# Interface edits in a minibinder against dihydrolipoyl dehydrogenase

The target was bacterial dihydrolipoyl dehydrogenase.

Target sequence: MGLTEAQAQEKGLEVQVGKFPFTALGKAQVLAETAGFVKIVGDGKSGQILGVHIIGPRATDLIAVGGLAVELKASMEQLAETIFAHPTISEAVKEAAEDFLGRAIHLPQRKG

Starting binder sequence: SYNVAIYTGKGIKIVDIEEAVEESGTTDPEEIVEEIMDEVEPYLYNEEDVREIKEALLEIVEEILQ

Modelled complex:
Amino acid sequence: MGLTEAQAQEKGLEVQVGKFPFTALGKAQVLAETAGFVKIVGDGKSGQILGVHIIGPRATDLIAVGGLAVELKASMEQLAETIFAHPTISEAVKEAAEDFLGRAIHLPQRKG
Amino acid sequence: SYNVAIYTGKGIKIVDIEEAVEESGTTDPEEIVEEIMDEVEPYLYNEEDVREIKEALLEIVEEILQ
């Protein structure tokens, strides 16, 4: 039985997200396949991974990592600590987990 | 080569975006995106996720149609 957002809030669960666009990924730039993103939904208190959304290149291959994480009830910290080969498209999944934890490097838009 | 892949507590959903464009019979990107979203939305938890995916799909569909 899955929890709705309202049921999660009633039980004190708070959902957070991490997101990483393929445009920010060096391997995707090399391959010129930069549209889309990885988004990971997790429990804000425990860091348990609740869902993964991938829109972009090789999403059908990449989703397996997210699927395993969801099925094993892995934490975002466990995913972020996992060693991913470099350079790879799959690193986008790790970067989304890092973003959830507040550890991703973004290219912030500076004034003018 | 571009896909939507959603894995949540509601299940897994995959849509091949190039195939969806080819099968739609229209060249209106917004109509194509709505057809894709009809399949994807049941696997999502909230409206913010729907909007984000629509925006990404529109960019990809427009690129495919060029």
């Amino acid at each position: 039985m899955g929890l709705t957002e309202a049921q999660a809030q009633e039980k004190g669960l708070e959902v957070q997200v991490g997101k990483f666009p393929f445009t920010a990924l060096g391997k995707a730039q090399v391959l010129a396949e930069t549209a889309g993103f990885v988004k990971i939904v997790g429990d804000g208190k425990s860091g348990q991974i609740l869902g993964v959304h991938i829109i972009g290149p090789r999403a059908t291959d990449l989703i397996a990592v997210g699927g395993l994480a969801v099925e094993l009830k892995a934490s975002m910290e466990q995913l972020a600590e996992t060693i991913f080969a470099h350079p790879t498209i799959s690193e986008a999944v790790k970067e989304a987990a890092e973003d959830f934890l507040g550890r991703a490097i973004h290219l912030p838009q500076r004034k003018g | 080569s571009y896909n939507v892949a959603i894995y949540t507590g509601k299940g897994i959903k995959i849509v091949d975006i190039e195939e969806a464009v080819e099968e739609s019979g229209t060249t209106d990107p917004e109509e194509i995106v709505e057809e894709i979203m009809d399949e994807v939305e049941p696997y999502l938890y909230n409206e913010e996720d729907v909007r984000e995916i629509k925006e990404a799909l529109l960019e990809i569909v427009e690129e495919i149609l060029q």

All structures and effects on binding described here were computed, not measured experimentally.

## The first strand and third helix

The first mutant carried the binder edits I6V/Y7E/D49Q. Originally, Ile6 and Asp49 touched target His53, Asp49 formed a salt bridge with target Lys39, and Tyr7 lay against target Ile63, Gly67, Val70 and Glu71, hydrogen-bonding to the last. Predicted binding was much weaker. Val6 kept its contact, but the links to target Glu71 and Lys39 disappeared, and Glu7 may have been repelled by that glutamate.

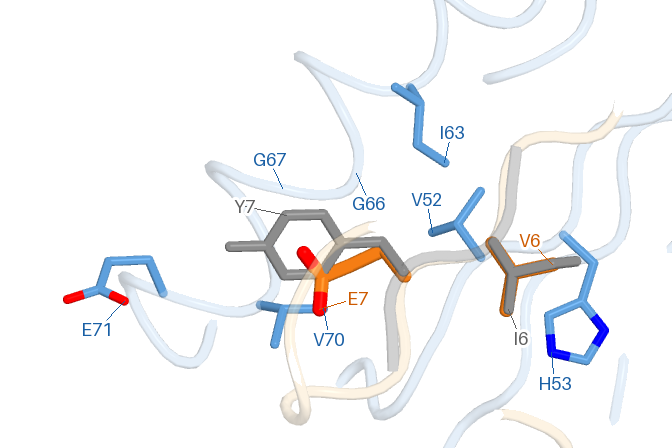
Y7E and I6V (old side chains gray, new orange) with target His53, Ile63, Val70 and Glu71 (blue). Throughout, dashed lines are the polar contacts of just the one model drawn; some don't hold up in repeat predictions, and the text doesn't count them.

V4A/A5G/I6W/I14K altered residues touching target Ile55, Ala59/Ile63, His53 and Thr60, respectively. The modelled interface deteriorated. Trp6 shifted to target Ile55 and Lys14 kept its partner, but Ala4 and Gly5 made little contact. A backbone hydrogen bond to target Ile54 was lost, suggesting that flexible glycine loosened the strand pairing.

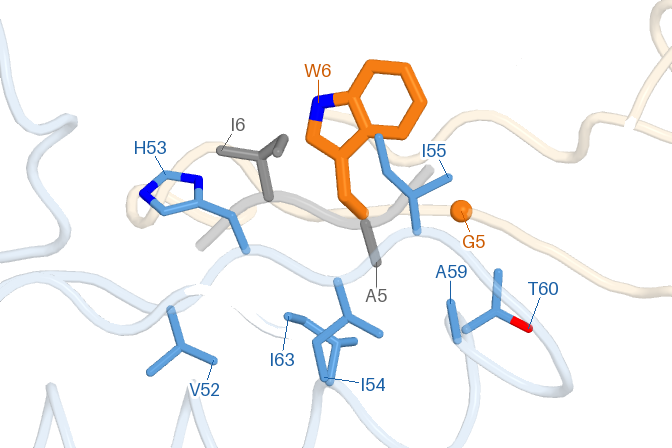
A5G and I6W with target His53, Ile54, Ile55 and Ala59.

L44F/A56P/I60T replaced residues resting on target His53, Phe37 and Ala35, respectively, and was expected to reduce affinity greatly. Phe44 held its contact, Pro56 met target Ala35, Gly36 and Ile55, and Thr60 of the binder disengaged. Proline, which lacks a backbone NH, may have disturbed the third helix.

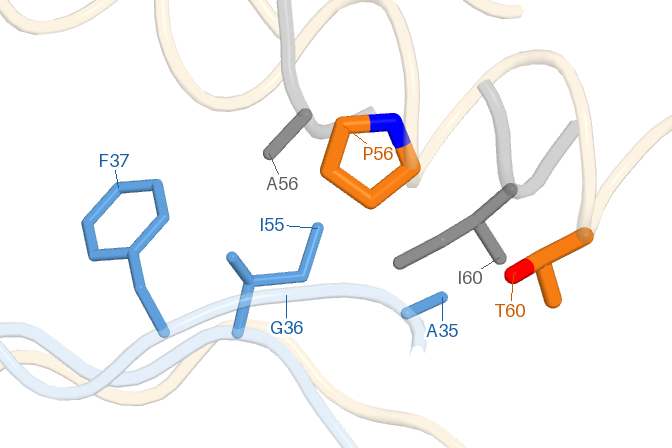
A56P and I60T with target Ala35, Gly36, Phe37 and Ile55.

Y7G/D49Q removed the ring lying on the target helix and the charge paired with target Lys39. The modelled interface deteriorated sharply. Gly7 retained only its backbone bond to target Val52, and Gln49 scarcely reached the target. Strand pairing apparently could not compensate for the missing side-chain interactions.

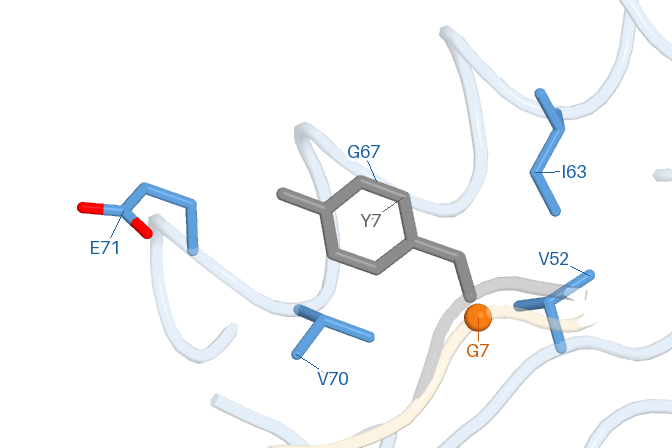
Y7G with target Val52, Ile63, Gly67, Val70 and Glu71.

Before Y2Q/I53V, binder Tyr2 hydrogen-bonded to the target Thr34 backbone and covered target Ala35, Gly56 and Pro57, while binder Ile53 touched target Ile55. Predicted binding weakened. Val53 preserved its contact, but Gln2 reached only target Gly56 and Pro57, pointing to the lost ring as a likely cause.

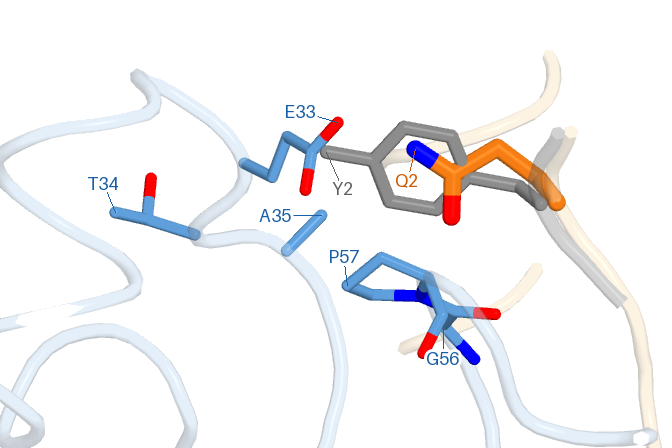
Y2Q with target Thr34, Ala35, Gly56 and Pro57.

Y7K/A56M changed the tyrosine bonded to target Glu71 and the alanine against target Phe37. The pair was expected to reduce affinity. Lys7 nevertheless formed a salt bridge with target Glu71, and Met56 spread over target Gly36, Phe37 and Ile55. A flexible lysine may have covered the helix less well than a ring.

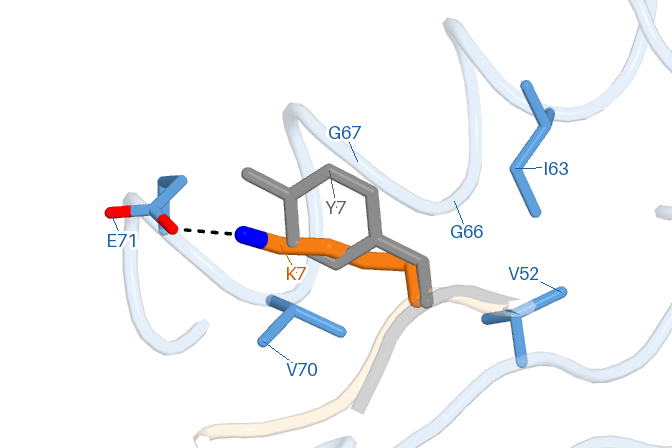
Y7K with target Ile63, Gly67, Val70 and Glu71.

Of the residues replaced in S1T/N3T/T8Y/L57I, only Asn3 was firmly engaged, with target Gly56 and Thr60. Predicted binding fell steeply. Thr3 kept those contacts, Tyr8 gained a backbone bond to target Gly2, Thr1 stayed peripheral and Ile57 had no stable partner. The contacts did not explain so large a loss.

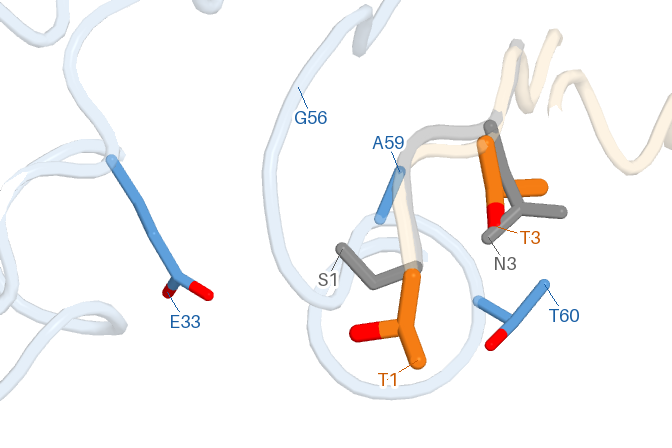
N3T and S1T with target Glu33, Gly56, Ala59 and Thr60.

A5F/E52K enlarged the alanine facing target Ala59 and Ile63 and reversed the charge paired with target Lys19 and Lys39. Predicted binding was far weaker. The mutant could not be placed reliably on the target, so crowding by the ring and repulsion between lysines remained conjectures.

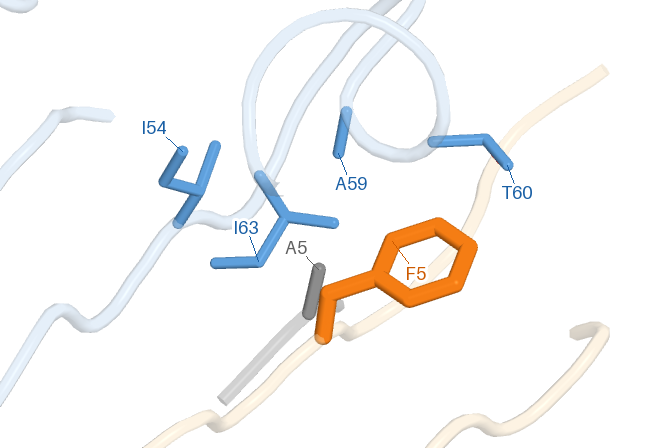
A5F with target Ile54, Ala59, Thr60 and Ile63.

A5I/E63L changed the same alanine and a binder glutamate outside the interface. The modelled interface deteriorated. Leu63 stayed unengaged and Ile5 additionally reached target Thr60, but binder Tyr2, Tyr7 and Ile14 each lost packing. The branched side chain may have wedged the surfaces apart.

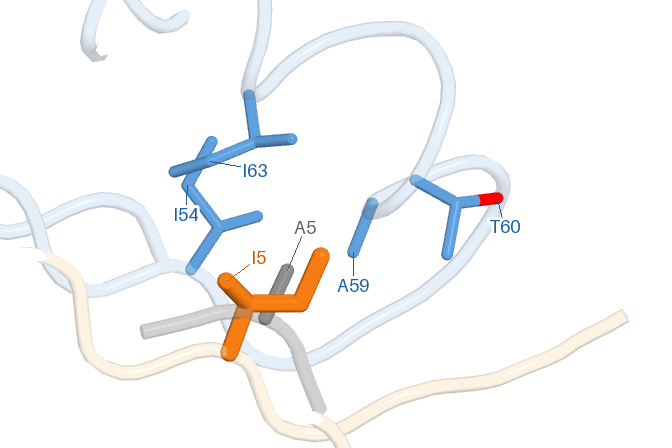
A5I with target Ile54, Ala59, Thr60 and Ile63.

## The target sheet around Phe37, Lys39 and Ile55

D49Q/I53K/A56I replaced partners of target Lys39, Ile55 and Phe37, respectively. A large reduction in affinity was expected. Ile56 packed broadly, but Gln49 traded the salt bridge for a hydrogen bond to target Glu5, and Lys53 approached target Lys39. The resulting charge mismatch probably outweighed the added packing.

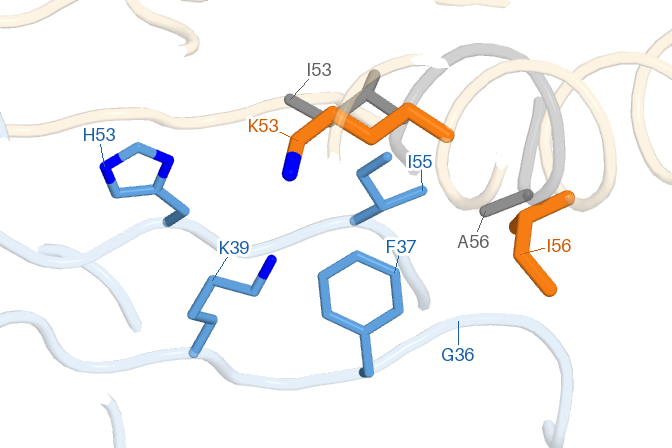
I53K and A56I with target Gly36, Phe37, Lys39 and Ile55.

With L44S/I53F/A56L, at positions touching target His53, Ile55 and Phe37, predicted binding was weaker. Phe53 and Leu56 both met target Ile55, but Ser44 left target His53, and binder Glu52 lost its bridge to target Lys39. Added bulk may have displaced the helix.

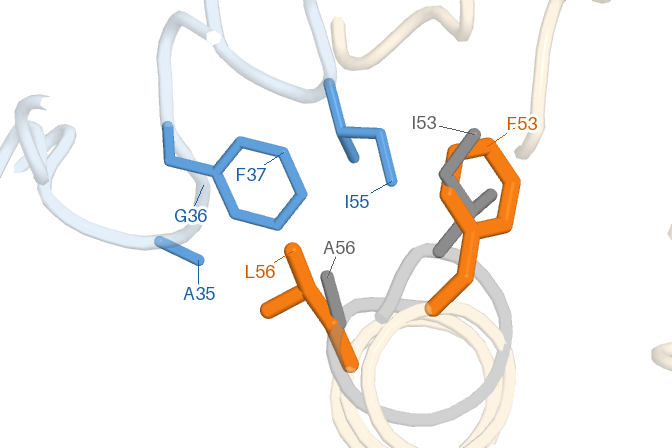
A56L and I53F with target Ala35, Gly36, Phe37 and Ile55.

L44E/D49E changed neighbours of target His53, including the aspartate paired with target Lys39. Predicted binding was essentially unchanged, and the starting design remained the parent sequence. Glu44 hydrogen-bonded to target Thr4 and Gln7, while Glu49 kept the salt bridge and bonded to the backbone of target Glu5 and Ala6. These polar contacts plausibly offset the lost histidine packing.

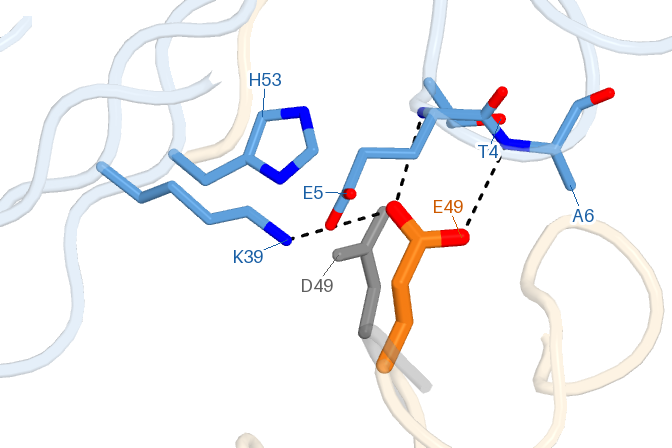
D49E with target Glu5, Ala6, Lys39 and His53.

V4I/A56E enlarged the residues against target Ile55 and Phe37. The modelled interface improved, and this mutant became the parent sequence. Glu56 lay along target Gly36, Phe37 and Ile55 and hydrogen-bonded to the glycine's backbone. Binder Ile17, Leu57 and Ile60 joined Ile4 around target Ile55. The fuller hydrophobic cluster, the new bond or both could have been responsible.

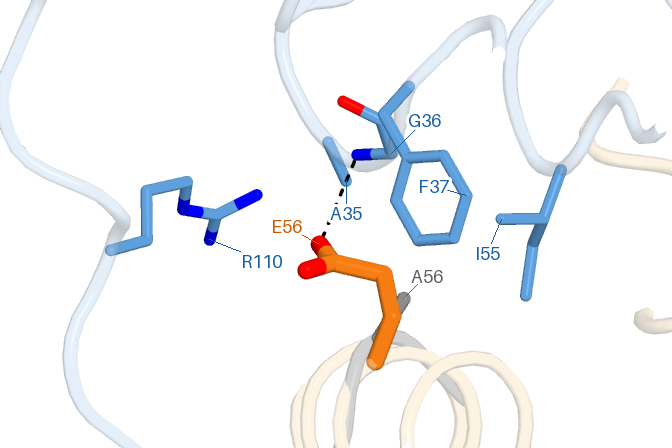
A56E with target Gly36, Phe37, Ile55 and Arg110.

E52K/E56K reversed the charges of the glutamates engaging target Lys19, Lys39 and Gly36. Predicted binding dropped markedly. The salt bridges and backbone hydrogen bond vanished, and Lys56 touched only target Gly36. Binder Lys52 sat near target Lys19, where repulsion was likely.

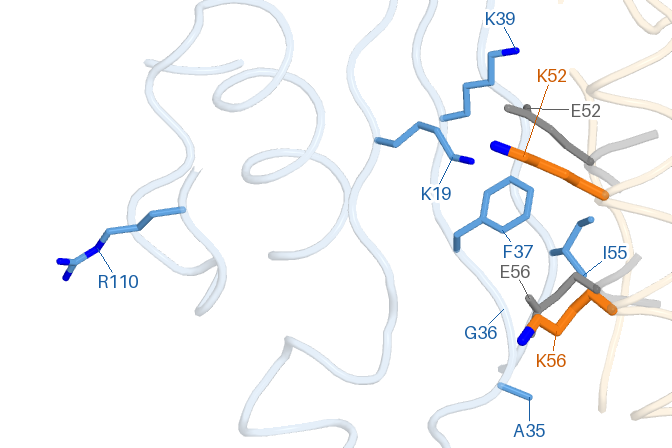
E56K and E52K with target Lys19, Gly36, Phe37 and Lys39.

## The interface rim and adjoining helix

In the parent sequence of N3Y/Y45L/L57M, Asn3 met target Gly56 and Thr60, Tyr45 met target Thr4 and Glu5, and Leu57 met target Ile55. The modelled interface deteriorated severely. Tyr3 kept its contacts and Leu45 moved to target Val41 and Leu50. Binder Met57, Ile17 and Ile60 all lost hold of target Ile55, suggesting that the hydrophobic cluster had loosened.

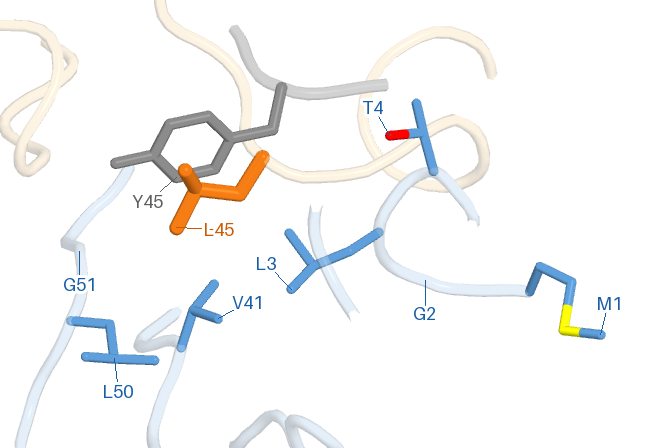
Y45L with target Thr4, Val41 and Leu50.

Y45E/I53M/E62R replaced that same tyrosine, an isoleucine grazing target Phe37 and Ile55, and an unengaged glutamate. Predicted binding was stronger, and all three edits entered the parent sequence. Met53 settled on target Ile55, whereas Glu45 and Arg62 made no lasting contact. Flexible methionine may have fitted the cluster better, although its contribution was not isolated.

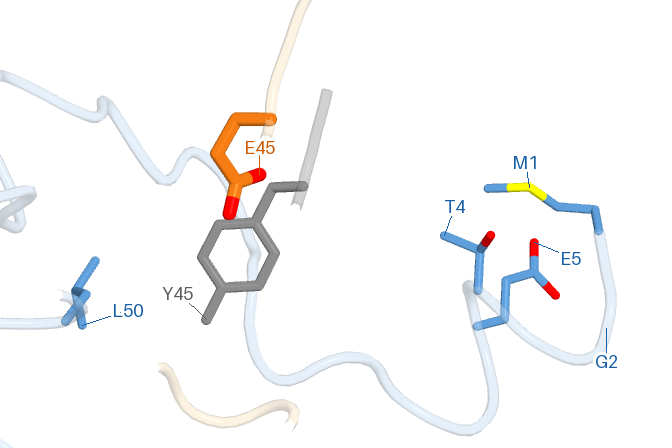
Y45E with target Thr4, Glu5 and Leu50.

Y2E/M53I/E56S altered the tyrosine spanning the target loops at Ala35 and Pro57, the methionine on target Ile55 and the glutamate bonded to target Gly36. It was expected to reduce affinity substantially. Glu2 touched only target Gly56, Ile53 made marginal contact, and Ser56 kept only target Ile55. The shorter side chains probably left too much surface uncovered.

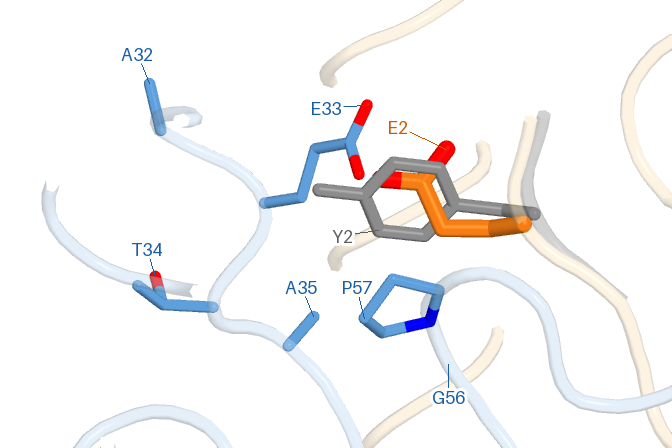
Y2E with target Glu33, Thr34, Ala35, Gly56 and Pro57.

I12L/N46S/E52D/E63M changed an isoleucine grazing target Ile63, the glutamate bridging target Lys19 and Lys39, and the unengaged binder Asn46 and Glu63. The edits were expected to enhance affinity and were retained. Leu12 packed against target Ile63 and Asp52 preserved the bridges, while Ser46 and Met63 made little or no contact. Binder Asp49 regained target His53, although Tyr2 lost its bond to target Thr34. Closer packing was a plausible cause, but no single edit could be credited.

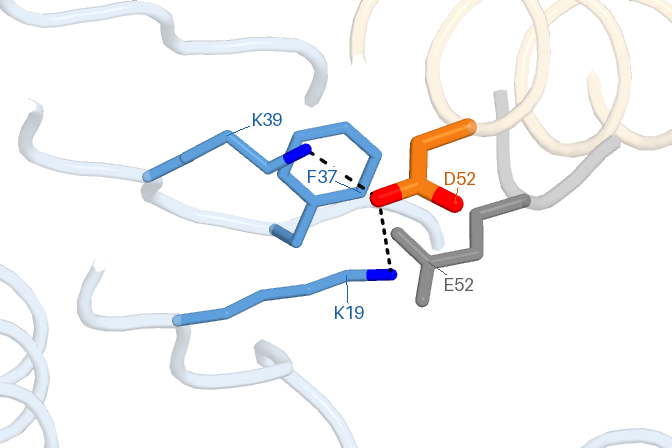
E52D with target Lys19, Phe37 and Lys39.

## The whole interface

The best design combined V4I/I12L/Y45E/N46S/E52D/I53M/A56E/E62R/E63M. Its interface was confidently modelled, and its predicted binding was far stronger than that of the starting design.

Final binder sequence: SYNIAIYTGKGLKIVDIEEAVEESGTTDPEEIVEEIMDEVEPYLESEEDVRDMKEELLEIVRMILQ

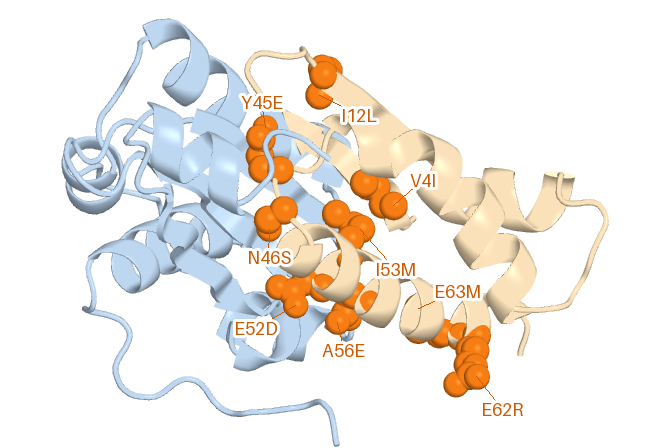
The final complex, with the target pale blue, the binder pale orange and side chains differing from the start as orange spheres.

The predictions favored a binder strand pairing through positions 3, 5 and 7 with the backbone of target Gly56, Ile54 and Val52, with tyrosines at 2 and 7 and a small alanine at 5. They also favored binder Ile4, Ile17, Met53, Leu57 and Ile60 as a hydrophobic cluster around target Ile55, and Leu12 against target Ile63. Acidic side chains suited binder positions 49 and 52, facing the target's lysines, and position 56, where glutamate combined packing with a hydrogen bond to the target backbone.

Because edits always came in groups, individual preferences remained inferences. With that caveat, the predictions argued against replacing either strand tyrosine, placing glycine or a bulky residue at binder position 5, neutralizing position 49, putting proline in the third helix, or introducing lysine at 52, 53 or 56.